Researcher: The target is HU, a bacterial DNA-binding protein. Where does the binder sit on it?

Modeller: Across its helices and strands, on a hydrophobic surface bordered by lysines, reaching both ends of the chain. All structures and binding changes here are computed predictions, not measurements.

Researcher: The target sequence is: MNKSELVEAVAKKTEMTKAASQEAIEAIIECISKALKKGDEVRLVGFGTFSVAKRAASTGRNPRTGEAIKIPASKQPKFKAGKELKDTVNNR

The starting minibinder, 65 residues long, is our first baseline: SDIDDEDLERFILYSLIAIVMMINNPGMTADQVFEKLVEEDGLEEMPEEYRESFREMLEELKEDD

Predicted complex (target, then binder):
Amino acid sequence: MNKSELVEAVAKKTEMTKAASQEAIEAIIECISKALKKGDEVRLVGFGTFSVAKRAASTGRNPRTGEAIKIPASKQPKFKAGKELKDTVNNR
Amino acid sequence: SDIDDEDLERFILYSLIAIVMMINNPGMTADQVFEKLVEEDGLEEMPEEYRESFREMLEELKEDD
Repeated sequence: MNKSELVEAVAKKTEMTKAASQEAIEAIIECISKALKKGDEVRLVGFGTFSVAKRAASTGRNPRTGEAIKIPASKQPKFKAGKELKDTVNNR
Repeated sequence: SDIDDEDLERFILYSLIAIVMMINNPGMTADQVFEKLVEEDGLEEMPEEYRESFREMLEELKEDD
């Protein structure tokens, strides 16, 4: 499944146009993205939570030379499913 | 924040797509879902640490009890 197929599925279920469904999906994604960029979580009860986790800076080694390599700090987007969604995905 | 807008939006989009795939195909493992989505254009364009987070999310969703 890709974005276009998701848009078509939503349009079919809602009886909306594909154009309106695409705009709604894009708006949902943008709203979640903006909240995460502000450092907020997006909690969807019965579904799950989008968040951003921080990965601390660290040091590794070049396996060929043994020289230390700096691994910069980074941020990772995360999604954690709630119990209801896990049960659905696993047929429970 | 240091997160690129397009990369973050891809993560969100593909999380939703993966969930739909798992609901519609309950026999698919986390590895099978991940491999199928990596072969799609959008997922391979994400930074590796985002793909790692995405893989961890898929594994947690399909946890065995």

The first round is F11M. Binder F11, in helix 1, lies against target P77 and K78. Does the mutation affect binding?

Modeller: It seems to: predicted binding weakens sharply, so F11 stays. Methionine keeps target P77 but loses K78, and binder S15 loses target F50. The aromatic ring probably fills this space better than a flexible chain.

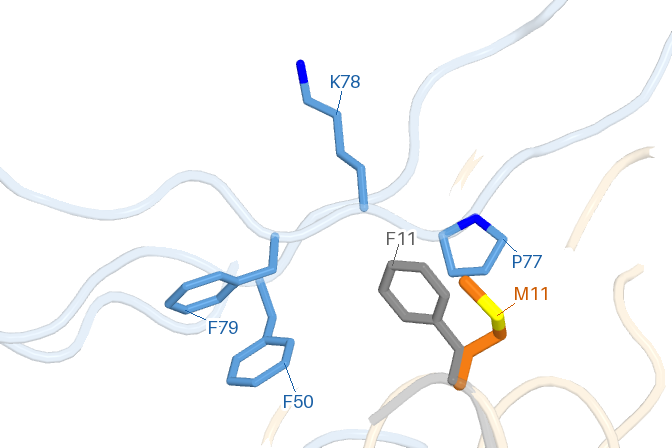
F11M beside target F50, P77, K78 and F79, with the old side chain gray, the new one orange and target residues blue. Each close-up shows one of several predicted models, with close polar atoms joined by dashes; the discussion ignores those that don't recur across predictions.

Researcher: Binder D41, in helix 2, has no stable target contact. With D41N, would binding get stronger?

Modeller: Yes, it is predicted to strengthen. Asparagine hydrogen-bonds to the backbone of target M1 and touches N2, perhaps because an amide can donate a hydrogen bond where aspartate cannot. D41N enters the baseline.

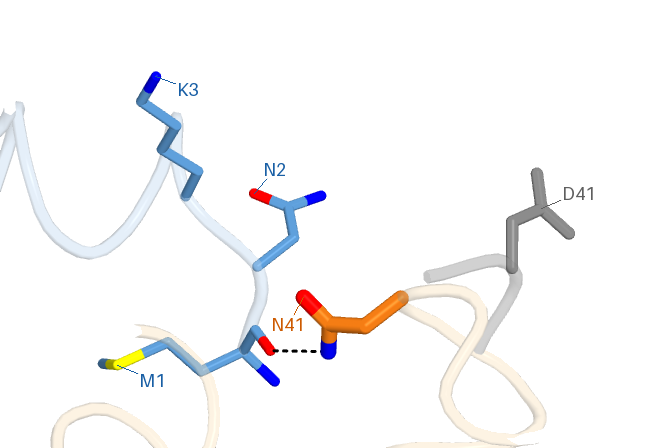
D41N beside target M1, N2 and K3.

Researcher: In helix 1, binder L8 touches target S33, L36 and K37; F11 meets target P77 through F79; I17 and V20 share target M1. Is L8M+F11L+I17Q+V20T beneficial?

Modeller: No, it is predicted to be very detrimental. Binder L11 keeps only target P77, M8 trades target K37 for P77, Q17 loses target M1, and T20 adds target L6. Losing the ring again is a plausible cause, though not isolated here.

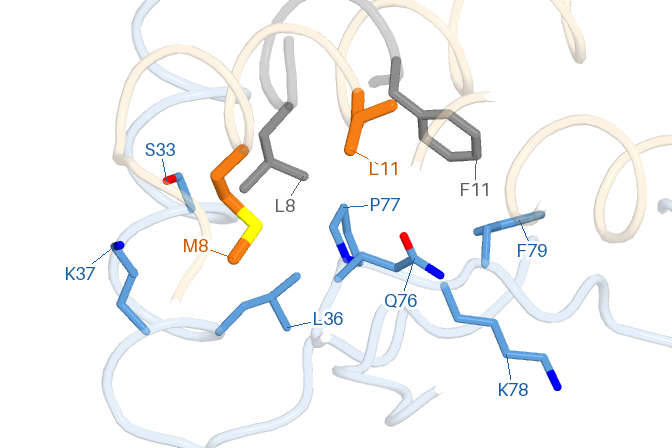
L8M and F11L beside target S33, L36, K37 and Q76 through F79.

Researcher: Binder E9, in helix 1, rests against target I29. Is E9K bad news for binding?

Modeller: No, the prediction is neutral, and the baseline stands. Lysine keeps target I29 and adds a salt bridge to E30, which may only repay the cost of shedding water.

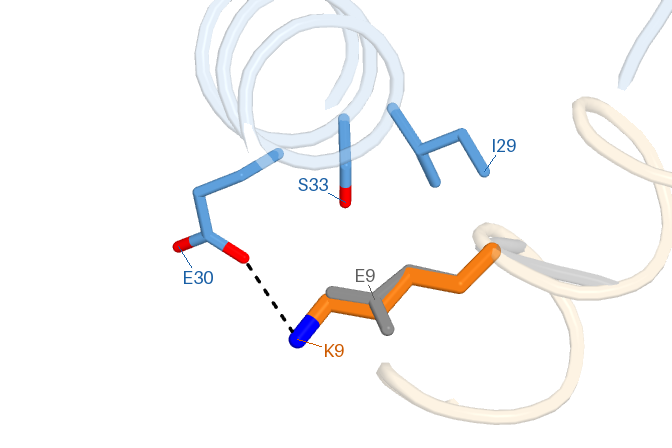
E9K beside target I29, E30 and S33.

Researcher: The backbone of binder E49, in helix 3, hydrogen-bonds to target Q76. Which way does E49D push binding?

Modeller: Predicted binding stays put, so E49 remains. Aspartate keeps that backbone bond, which presumably depends little on side-chain length.

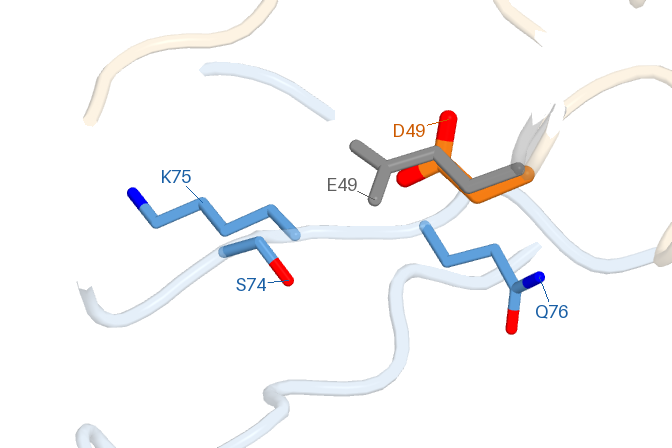
E49D beside target S74, K75 and Q76.

Researcher: Binder I3, in the opening loop, touches target V52 and K75; E9 and S15 meet target I29 and F50 respectively. Tell me whether I3L+E9K+S15I affects binding.

Modeller: It doesn't appear to in the prediction, and none is kept. Leucine retains the same partners, lysine pairs with target E30, and isoleucine adds target F79. The extra contacts bring no evident benefit.

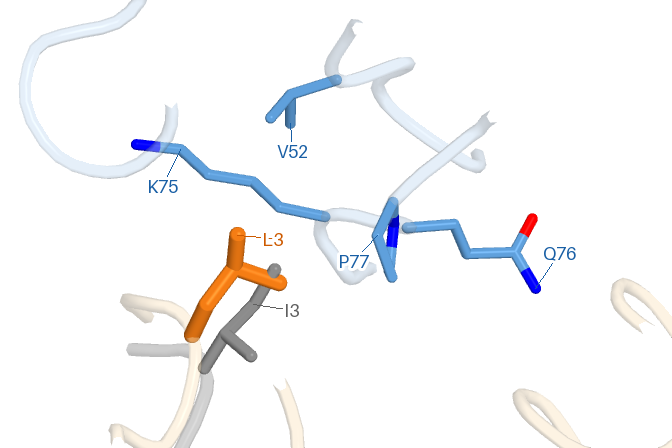
I3L beside target V52, K75, Q76 and P77.

Researcher: Binder E56, in helix 3, forms a salt bridge with target K78. Would E56Q strengthen binding?

Modeller: No, modelled binding stays about the same. Glutamine only grazes target K78, and binder E60 loses its bridge to target K80, suggesting that these pairs contribute little here.

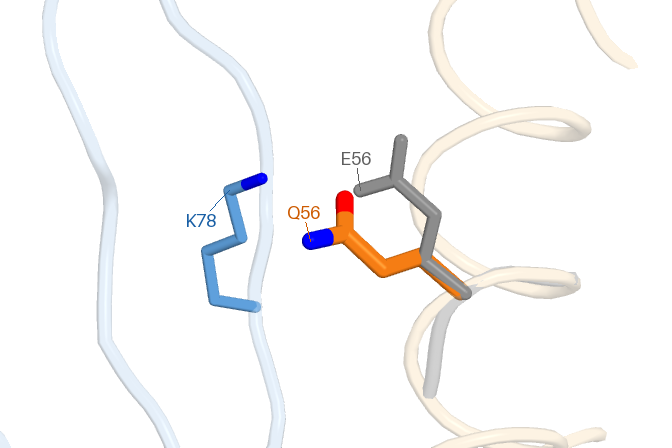
E56Q beside target K78.

Researcher: Binder L16, in helix 1, sits against target F47. Can L16Y be regarded as beneficial?

Modeller: No, it is detrimental to predicted binding. Tyrosine keeps target F47 and reaches L6, but binder M21 loses target M1. The bulkier, polar-tipped ring may fit this hydrophobic spot poorly.

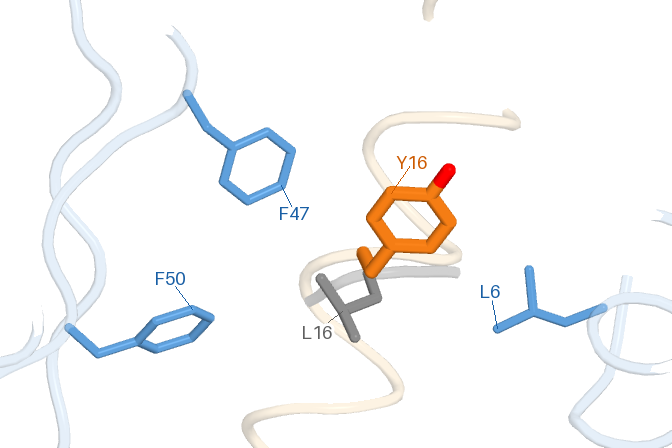
L16Y beside target L6, F47 and F50.

Researcher: Binder E40, in helix 2, hydrogen-bonds to target M1's backbone, near the like-charged E5. Binder M57 touches target F79, and K62 skims target V89 and N90. Is E40M+M57F+K62L bad news?

Modeller: Yes, predicted binding suffers. Binder M40 touches target M1 without the hydrogen bond, while the other two keep their partners. Losing that bond may outweigh relieving the repulsion, but the mutations aren't separated.

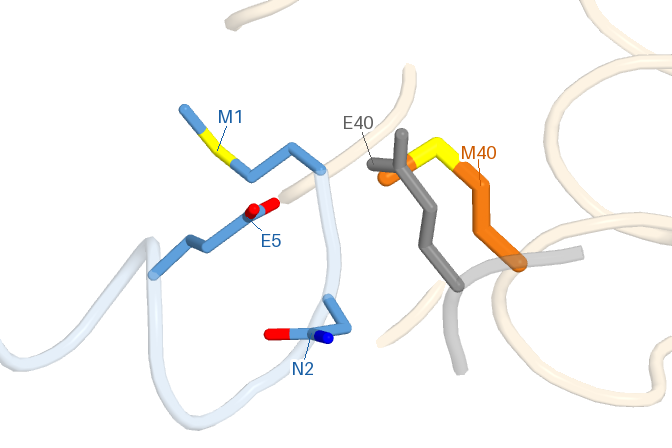
E40M beside target M1, N2 and E5.

Researcher: Binder L8 contacts target S33, L36 and K37; L13, target K3 and I29; L16, target F47; and L61, in helix 3, target K86, V89 and N90. Where does L8F+L13M+L16E+L61Y push binding?

Modeller: Steeply downward in the prediction. The binder cannot be placed reliably, so its new contacts are unknown. Burying glutamate beside target F47 is one possible cause.

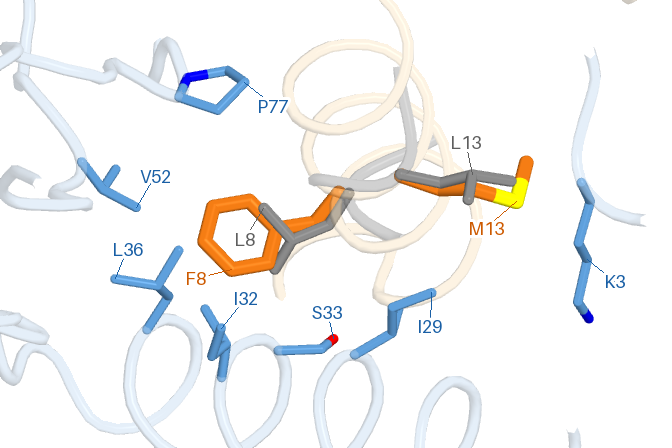
L8F and L13M laid onto the earlier design's pose, beside target K3, I29, S33, L36 and P77.

Researcher: Next is I19E+Y50R+L61W. Binder I19 sits among target F47, F79 and L85, Y50 against target Q76 and P77, and L61 as before. Does binding change?

Modeller: It seems to: computed binding is far weaker. Glutamate occupies the same hydrophobic cluster, arginine has no lasting contact, and tryptophan shifts to target F79 and A81. The buried charge and lost tyrosine contacts could both contribute.

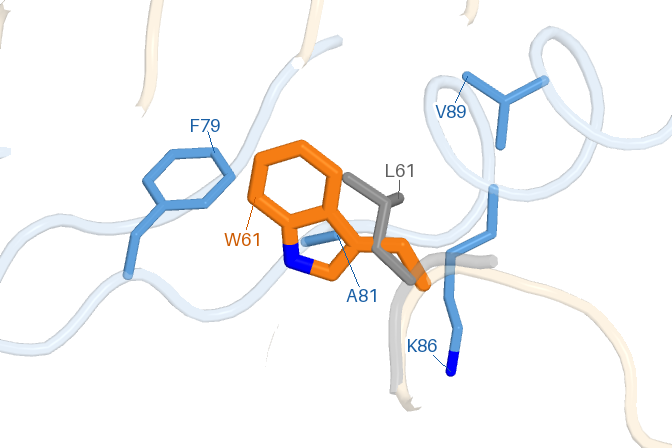
L61W beside target F79, A81, K86 and V89.

Researcher: Binder P26, in a loop, brushes target N91. If the binder carried P26R, would it bind more strongly?

Modeller: No, expected binding is about the same. Arginine hydrogen-bonds to target N91, perhaps too peripheral a contact to matter. The baseline still carries only D41N.

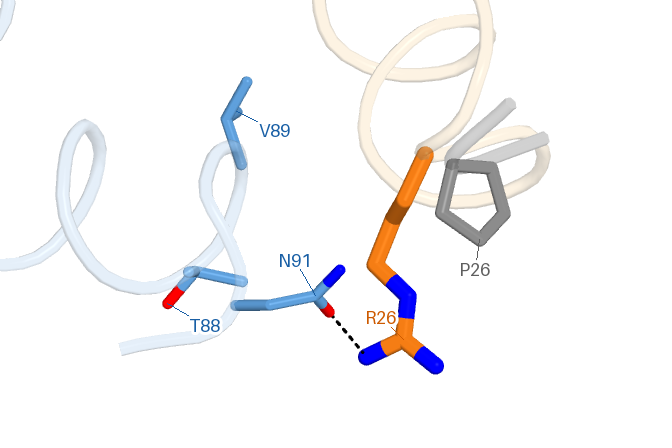
P26R beside target T88, V89 and N91.

Researcher: Binder I3 touches target V52 and K75, D5 forms a salt bridge with target K37, L8 meets target S33, L36 and K37, and E49 bonds to target Q76. Is I3L+D5L+L8A+E49D beneficial?

Modeller: Yes, predicted binding improves, and all four join the baseline. Binder L3 reaches target L36, K37 and Q76, L5 lies against target S33 and K37, and A8 makes little contact. Binder D49 pairs with target R55 and hydrogen-bonds to S74, while binder E9 gains a hydrogen bond to target S33. Alanine may leave room for the leucines to settle. E49D alone is neutral on the earlier baseline, and no single mutation can take the credit.

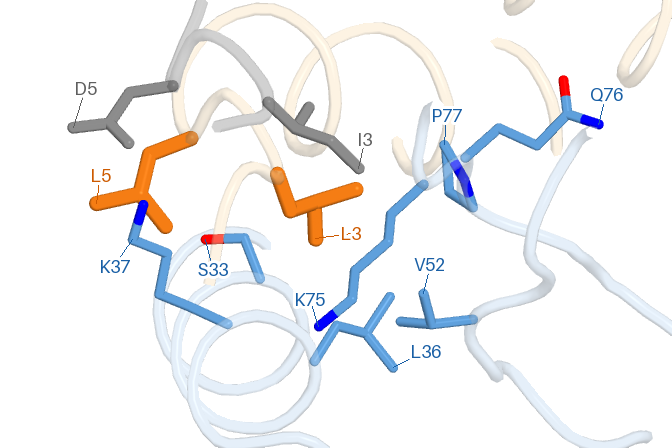
I3L and D5L beside target S33, L36, K37, V52, K75 and Q76.

Researcher: In helix 3, binder E52 has no stable partner, M57 touches target F79, and E60 pairs with target K80. In which direction does E52D+M57A+E60D push binding?

Modeller: Upward in the prediction, making this the baseline. Binder D52 stays unengaged, A57 still touches target F79, and D60 bridges target K80 and K86. Binder F11 gains target F50, and L61 gains target L85. Together, the shorter side chains may allow a closer fit.

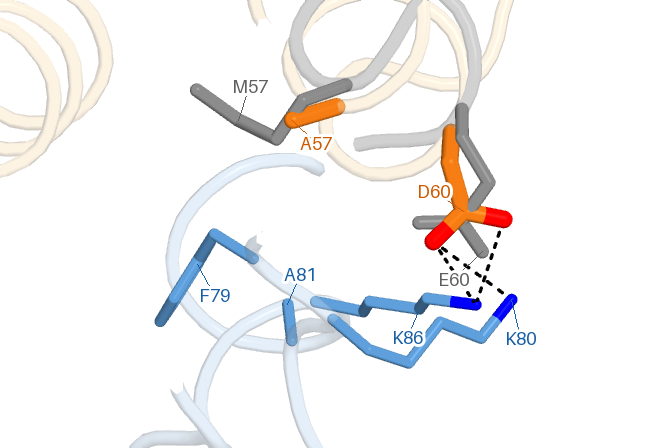
E60D and M57A beside target F79, K80, A81 and K86.

Researcher: Binder E9 now contacts target I29 and S33, S15 touches target F50, and I17 meets target M1 and N2. Does E9K+S15I+I17Q affect binding?

Modeller: It seems to: modelled binding weakens. Lysine swaps the target S33 bond for a bridge to E30, isoleucine adds target F79, and glutamine bonds to target M1's backbone. Meanwhile binder N41 loses target M1 and N2, so the new contacts may displace better ones.

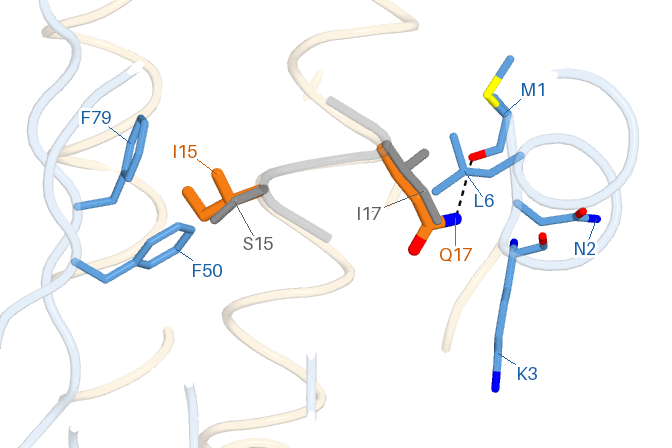
I17Q and S15I beside target M1, N2, F50 and F79.

Researcher: Binder L13, in helix 1, lies against target K3 and I29. Would L13R make binding stronger?

Modeller: No, it is predicted to weaken greatly instead. Arginine keeps target I29 but brings positive charge near K3. Repulsion probably disturbs this corner, where binder N41 again loses target M1 and N2.

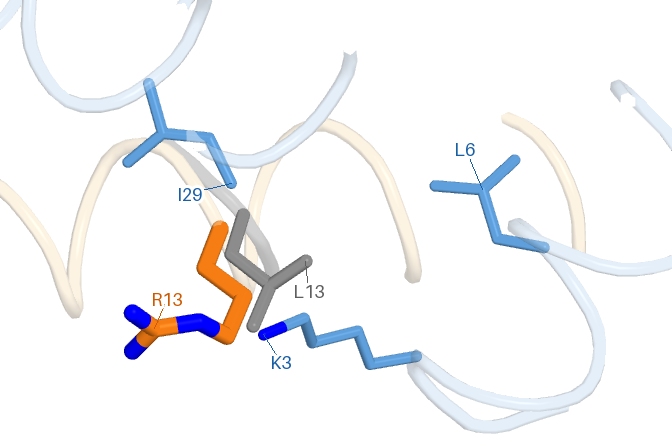
L13R beside target K3, L6 and I29.

Researcher: Binder D4, in the opening loop, has no regular partner; E9 contacts target I29 and S33, and E40 bonds to target M1. Can D4T+E9K+E40D be considered beneficial?

Modeller: No, the predicted harm is large. Threonine stays unengaged, aspartate keeps the target M1 bond, and lysine touches target I29 and E30, bonding to S33 through its own backbone. Binder L3 loses target K75 and Q76. Binder E9 may matter more on this baseline, but the contacts don't clearly explain so large a drop.

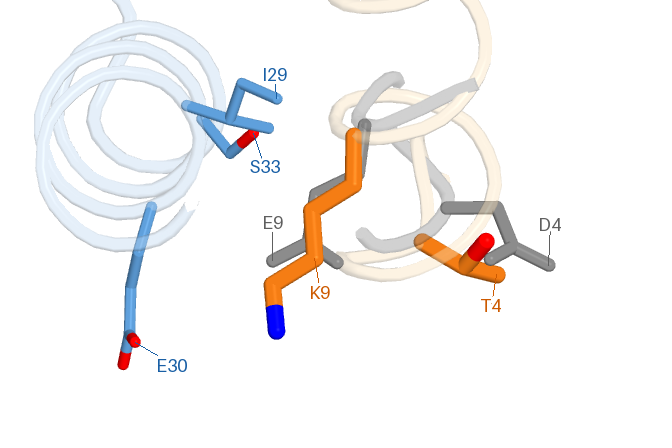
E9K and D4T beside target I29, E30 and S33.

Researcher: Binder M21, in helix 1, grazes target M1, while binder D31 and E39, in helix 2, make no lasting contact. Is M21L+D31E+E39R bad news?

Modeller: No, it's neutral news for predicted binding, and the baseline stands. Leucine still only skims target M1 and the others stay unengaged, which probably explains the indifference.

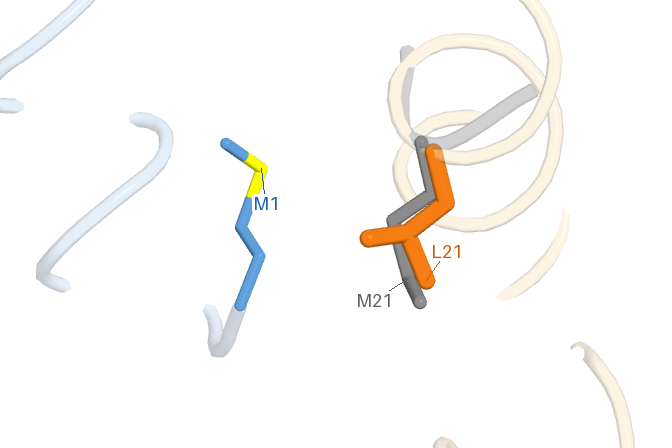
M21L beside target M1.

Researcher: Which design is best overall?

Modeller: The one carrying I3L+D5L+L8A+D41N+E49D+E52D+M57A+E60D. It is predicted to bind far better than the start, with a confidently modelled interface.

Its sequence is: SDLDLEDAERFILYSLIAIVMMINNPGMTADQVFEKLVEENGLEEMPEDYRDSFREALEDLKEDD

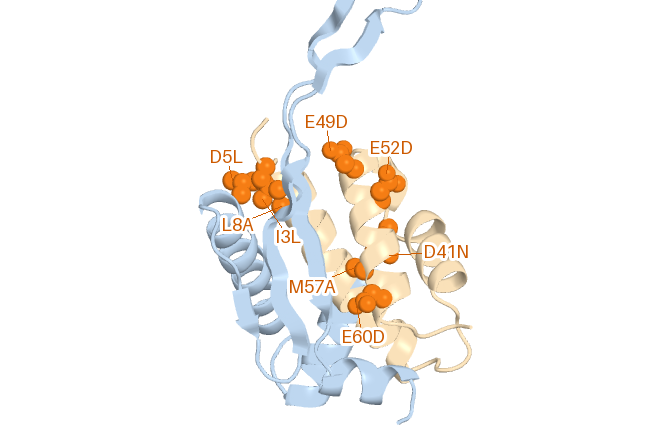
The final complex, with the target pale blue, the binder pale orange and side chains that differ from the start as orange spheres.

Researcher: What does this target want from a binder?

Modeller: The predictions favor a hydrophobic face on helix 1: binder F11, I12, L13, L16 and I19 against target I29, F47, F50, P77, F79 and L85. Single mutations support phenylalanine over methionine at 11, leucine over arginine at 13, and leucine over tyrosine at 16. Binder Y50 and L61 extend that surface from helix 3.

Around it, they favor hydrogen bonds to target M1's backbone, notably from a neutral amide at binder position 41. With support only as groups, they also favor binder leucines at 3 and 5, alanines at 8 and 57, and aspartates at 49, near target S74, and at 60, near target K80 and K86.

They argue against positive charge beside target K3 and, less directly, against acids in the hydrophobic core or disturbing the bonds to target M1. An extra salt bridge or hydrogen bond at the rim does not by itself promise stronger predicted binding.